A methionine in a surface loop stood out at this site, with side chains from both helices of the starting binder and the loop between them gathered around it. The target was a Bet v I/Major latex protein domain-containing protein from Jaapia argillacea MUCL 33604, and the binder was a 94-residue minibinder. All structures were computed, as was every verdict on binding; nothing was measured.

Target: MVNYAVSATRVIPSHVTKAQAWSALKDSARNPVGFGGITECTILSESENGTELVRKLVRMGKEYTQVVTLFEPTWYKAKSQDPNSEVTIILSSDKEGVNYITFTFHWIHPDVKAGSEQDKQMAAQYEGIVNNAVESAVQSMDGRNKV

Starting binder: SERKLTREEAREEFRKELKNAAKFYKLFAEGGGSAELFSGAPLTKEEILIAFLKNLAVIKKKYKPRLKDLSDDSLELLDNLAYDAAYDFARYLR

That methionine was the target's M60. Every mutation below was made in the binder, and each variant was compared with the reference, the best design up to that point.

## Variant 1: V58->Y

V58, in the second helix, rested against the target's V33 and T39. The binder bearing V58->Y was predicted to stick far worse than the reference. The tyrosine kept those partners and hydrogen-bonded to the T39 backbone, while the binder's loop gained hydrogen bonds elsewhere. These contacts do not explain the loss, though the ring may have been too bulky.

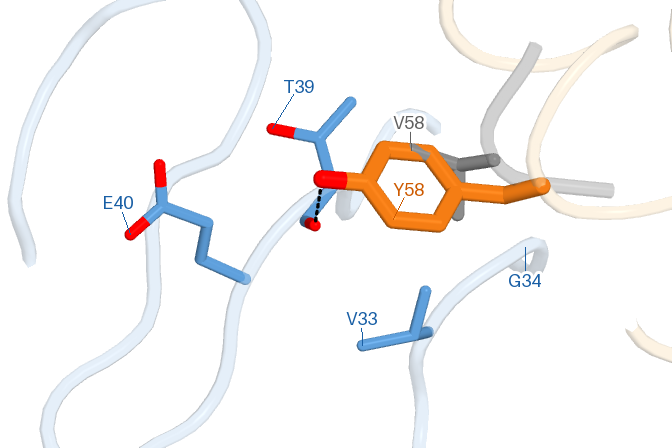
V58->Y by the target's V33 and T39, with the old side chain gray, the new one orange and target residues blue. In every panel, a dashed line is a polar contact in that particular model; the text counts only contacts that most of the models share.

## Variant 2: N20->A and F24->L

In the first helix, N20 touched the target's S136 and hydrogen-bonded to Q139 and, through its own backbone, N132. F24 lay across the target's G36, G37, M60 and I129. Together, the mutations reduced predicted binding. Alanine kept only the backbone bond, and leucine reached only G36. Lost packing probably mattered, but either mutation could be responsible.

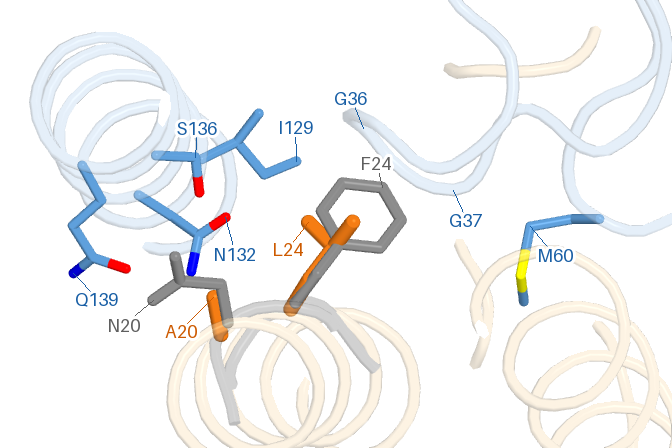
N20->A and F24->L with the target's G36, G37, M60, I129, N132, S136 and Q139.

## Variant 3: F38->M and K62->R

The binder's loop residue F38 leaned on the target's M60, and its K62, in the second helix, grazed the target's V33 and F35. With both mutations, computed binding came out weaker than for the reference. Methionine merely brushed the target's R59, while arginine hydrogen-bonded to the V33 backbone. Losing the aromatic ring may have outweighed that bond.

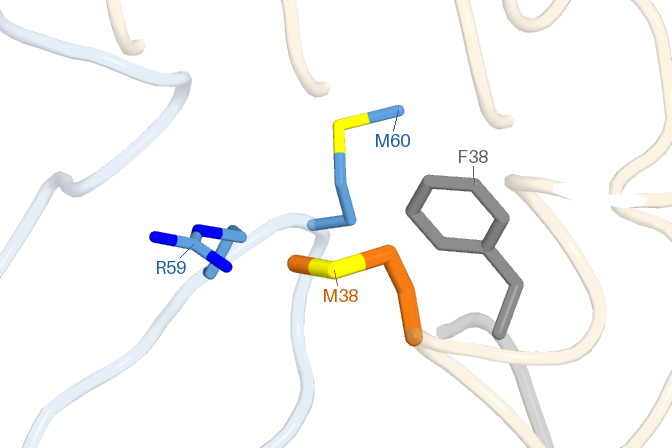
F38->M beside the target's R59 and M60.

## Variant 4: G40->L

G40, in the loop, had no lasting contact with the target. The G40->L variant's predicted grip was far looser than before. No reliable bound structure emerged, leaving the cause uncertain. Glycine allows backbone shapes that leucine resists, so the loop may have been disturbed in this design.

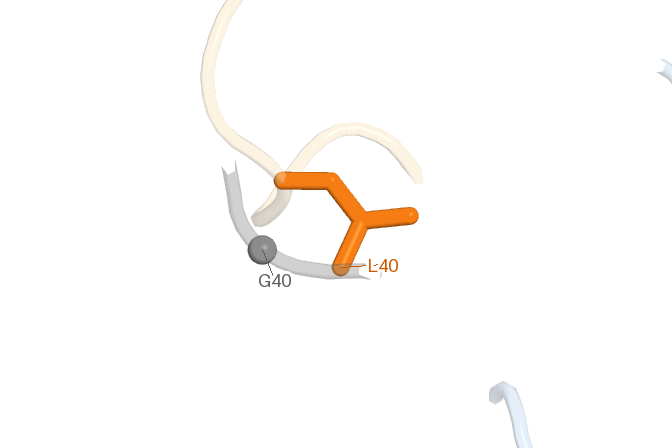
G40->L, with the variant laid onto the earlier design's pose.

## Variant 5: G33->Y

G33, at the end of the first helix, just reached the target's Q125. On G33->Y, predicted binding stayed put. The ring settled against the target's Q118 and Q121, and its backbone hydrogen-bonded to Q125. Covering flexible, polar side chains may have offered little net gain, and the mutation was not kept.

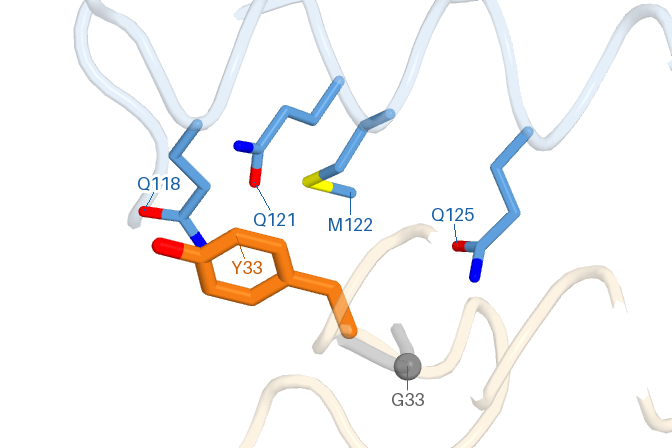
G33->Y with the target's Q118, Q121, M122 and Q125.

## Variant 6: N20->S and K62->E

N20 contacted the target's N132, S136 and Q139, while the binder's K62 skimmed V33 and F35. The binder bearing both mutations stuck worse than the reference in the prediction. Serine kept the N132 bond and hydrogen-bonded to S136 but lost Q139; glutamate lay against V33. The shorter reach or the reversed charge could be to blame.

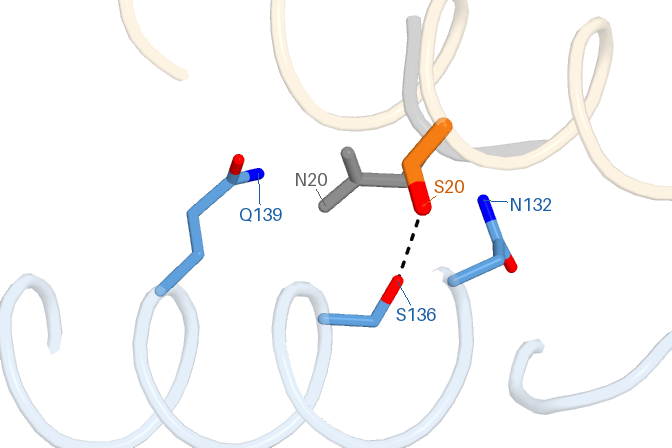
N20->S with the target's N132, S136 and Q139.

## Variant 7: L27->K

L27, in the first helix, nestled against the target's G128 and I129, with its backbone hydrogen-bonded to Q125. In this binder, L27->K sharply reduced predicted binding. The complex could not be modelled with confidence, but a charge probably suited this nonpolar patch poorly.

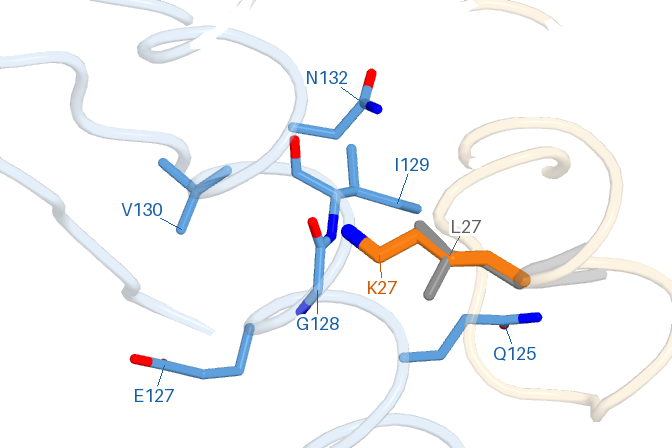
L27->K laid onto the earlier design's pose, near the target's Q125, G128 and I129.

## Variant 8: N20->L and E36->K

N20 faced the target's N132, S136 and Q139, and E36, in the loop, lightly touched the target's Y64 and H109. With this pair, predicted binding came out stronger, and the variant became the reference.

Leucine kept the backbone bond to N132 and spread over the target's E135, S136 and Q139. Lysine formed a salt bridge with the target's D111, and the binder's K16 came to rest on Q139. Broader packing and complementary charge are both plausible reasons, but neither mutation was tested alone.

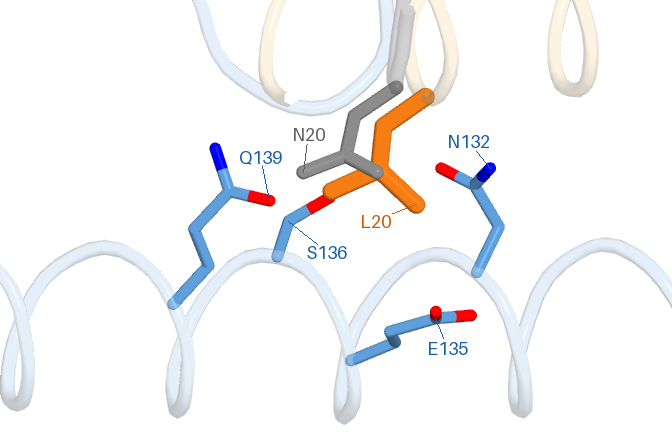
N20->L with the target's N132, E135, S136 and Q139.

## Variant 9: E17->R

E17, in the first helix, made only glancing contact with the target's G34 and Q139. The E17->R variant's computed grip was much looser than before. No trustworthy pose was available to explain this, though arginine's length or positive charge may have been hard to accommodate.

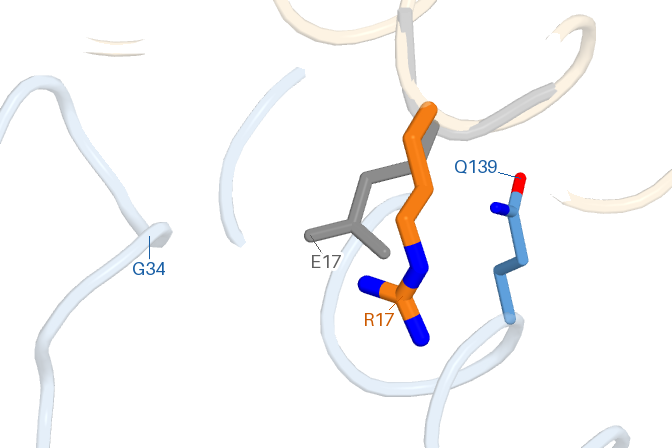
E17->R laid onto the earlier design's pose, near the target's G34 and Q139.

## Variant 10: G32->H

G32, near the end of the first helix, grazed the target's Q121. On G32->H, predicted binding went down. Histidine found no consistent partner, although the binder's F24 and F28 gained packing on the target's M60 and I129, respectively. The contacts leave the decline unexplained; perhaps the helix end favored glycine.

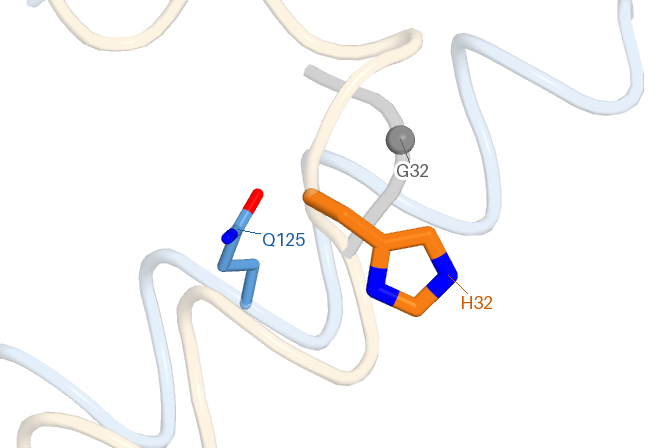
G32->H near the target's Q125, with the old binder laid onto the new pose.

## Variant 11: G33->Y

In the current reference, G33 brushed the target's Q118, Q121, M122 and Q125. The binder bearing G33->Y was expected to stick about as well as the reference. Tyrosine lay against Q118, Q121 and M122, so this rim again appeared to accept a ring without rewarding it. Glycine stayed.

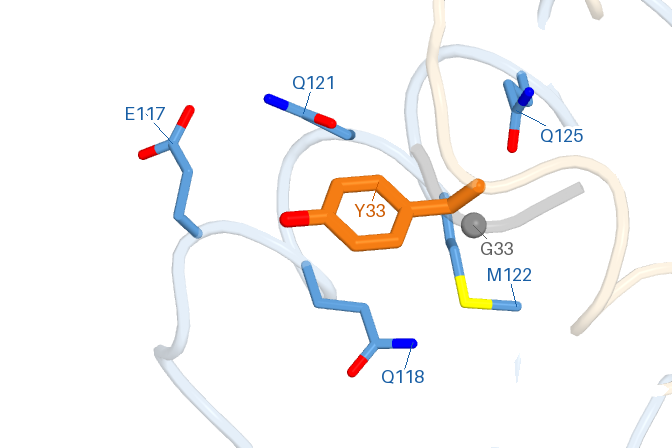
G33->Y with the target's Q118, Q121, M122 and Q125.

## Variant 12: K16->M and L27->R

K16, in the first helix, touched the target's Q139 and sat near the like-charged K146, while L27 covered G128 and I129. These mutations greatly reduced modelled binding. Methionine kept Q139; arginine retained leucine's contacts and added a hydrogen bond to the G128 backbone. The binder's F24 lost touch with the target's N132. Given L27->K, charge at position 27 is the likelier culprit, though K16->M cannot be cleared.

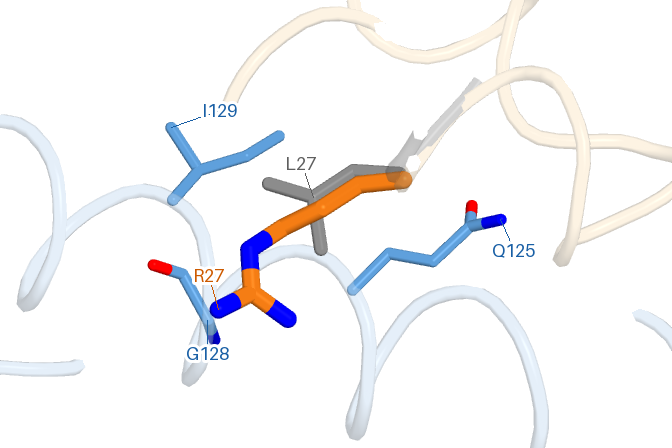
L27->R with the target's Q125, G128 and I129.

## Variant 13: F28->Y and F38->M

F28, in the first helix, pressed on the target's M60, and F38 now lay against the target's R59 and K62. With both mutations, predicted binding came out weaker than for the reference. Tyrosine still met M60, but methionine only skimmed the target's R59, Y64 and I129. As in variant 3, this suggested a need for the ring at 38, though F38->M was never isolated.

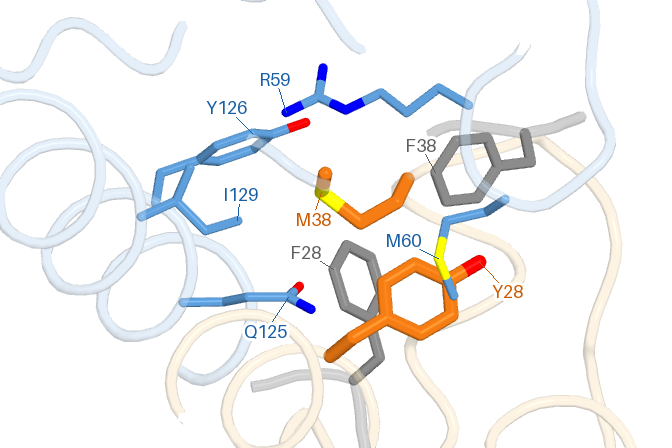
F28->Y and F38->M near the target's R59, M60 and I129, with the old binder laid onto the new pose.

## Variant 14: E30->S

E30, in the first helix, had no regular partner on the target. The E30->S variant's predicted grip was essentially no tighter or looser than before. Serine had no partner either, suggesting that this side chain contributed little. The reference stood.

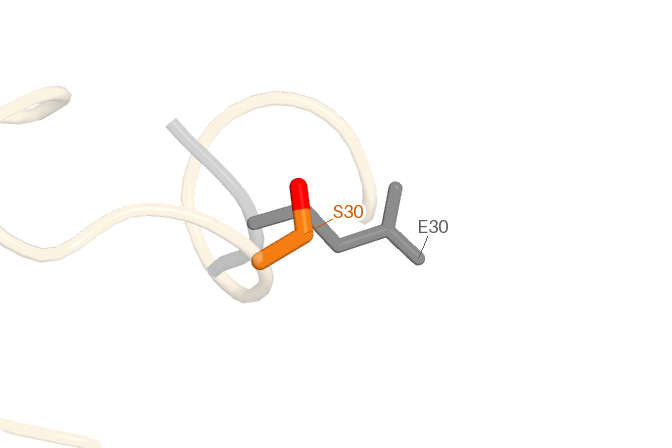
E30->S in close-up.

## Variant 15: E17->G

E17 sat at the fringe of the target's G34 and Q139. On E17->G, computed binding held roughly steady. Glycine faintly touched Q139, and contacts elsewhere were traded, with a few gained and others lost, including the salt bridge from the binder's K23 to the target's E135. Glutamate thus seemed dispensable, pointing to arginine itself as the earlier problem. The mutation was not kept.

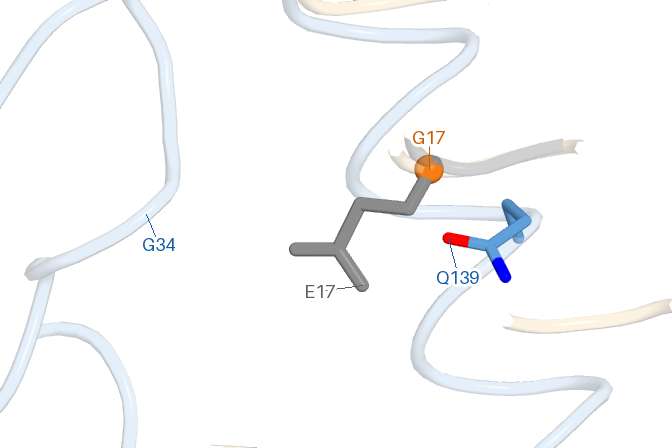
E17->G near the target's G34 and Q139.

## Variant 16: G40->L

G40 still lacked a steady target contact, now in a binder carrying L20 and K36. The binder bearing G40->L was predicted to stick better than the reference, and replaced it.

Leucine settled onto the target's M60 and K62. The binder's S39 reached the target's P83, and the backbones of its E30 and F38 hydrogen-bonded to Q121 and Y126, respectively, although F24 left N132. The same mutation had fared far worse in variant 4, so context mattered. Possibly the K36 salt bridge held the loop where leucine could fit.

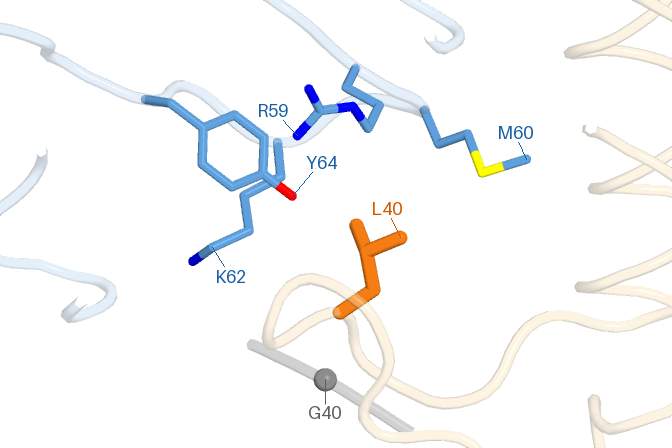
G40->L with the target's R59, M60, K62 and Y64, the old binder laid onto the new pose.

## What the predictions favor

The best design carried N20->L, E36->K and G40->L. It had a confidently modelled interface and was predicted to bind far better than the start.

Final binder: SERKLTREEAREEFRKELKLAAKFYKLFAEGGGSAKLFSLAPLTKEEILIAFLKNLAVIKKKYKPRLKDLSDDSLELLDNLAYDAAYDFARYLR

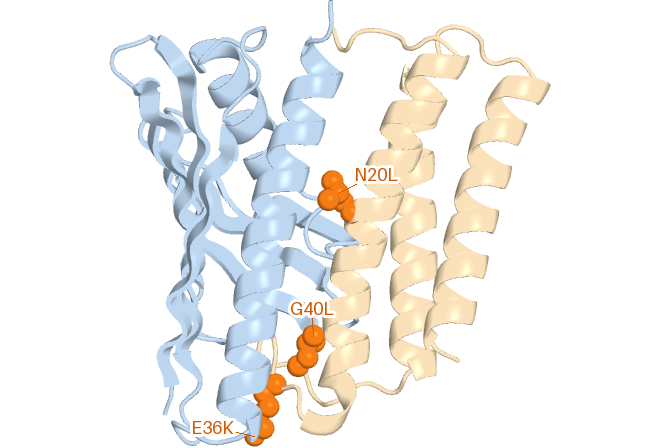
The whole final complex, with the target pale blue, the binder pale orange and the side chains that differ from the start as orange spheres.

The predictions favored a nonpolar core. The binder's Y25, F28, L40, L43 and A51 surrounded the target's M60, while F24 and L27 covered the target's G36, G37, G128 and I129. In the binder's loop, L37 met the target's Y126 and I129, and F38 also reached W107. Aromatic rings appeared preferable at 24 and 38, though those tests involved paired mutations. A compact valine suited 58, opposite the target's V33 and T39.

Around that core, the modelled interface paired the binder's K36 and K23 with the target's D111 and E135. Leucine at 20 was favored together with K36, and leucine at 40 only once both were present. Tyrosine at 33, serine at 30 and glycine at 17 made little difference. The predictions argued against positive charge at 27, arginine at 17, tyrosine at 58 and histidine at 32, and, less certainly, against shortening the side chain at 20.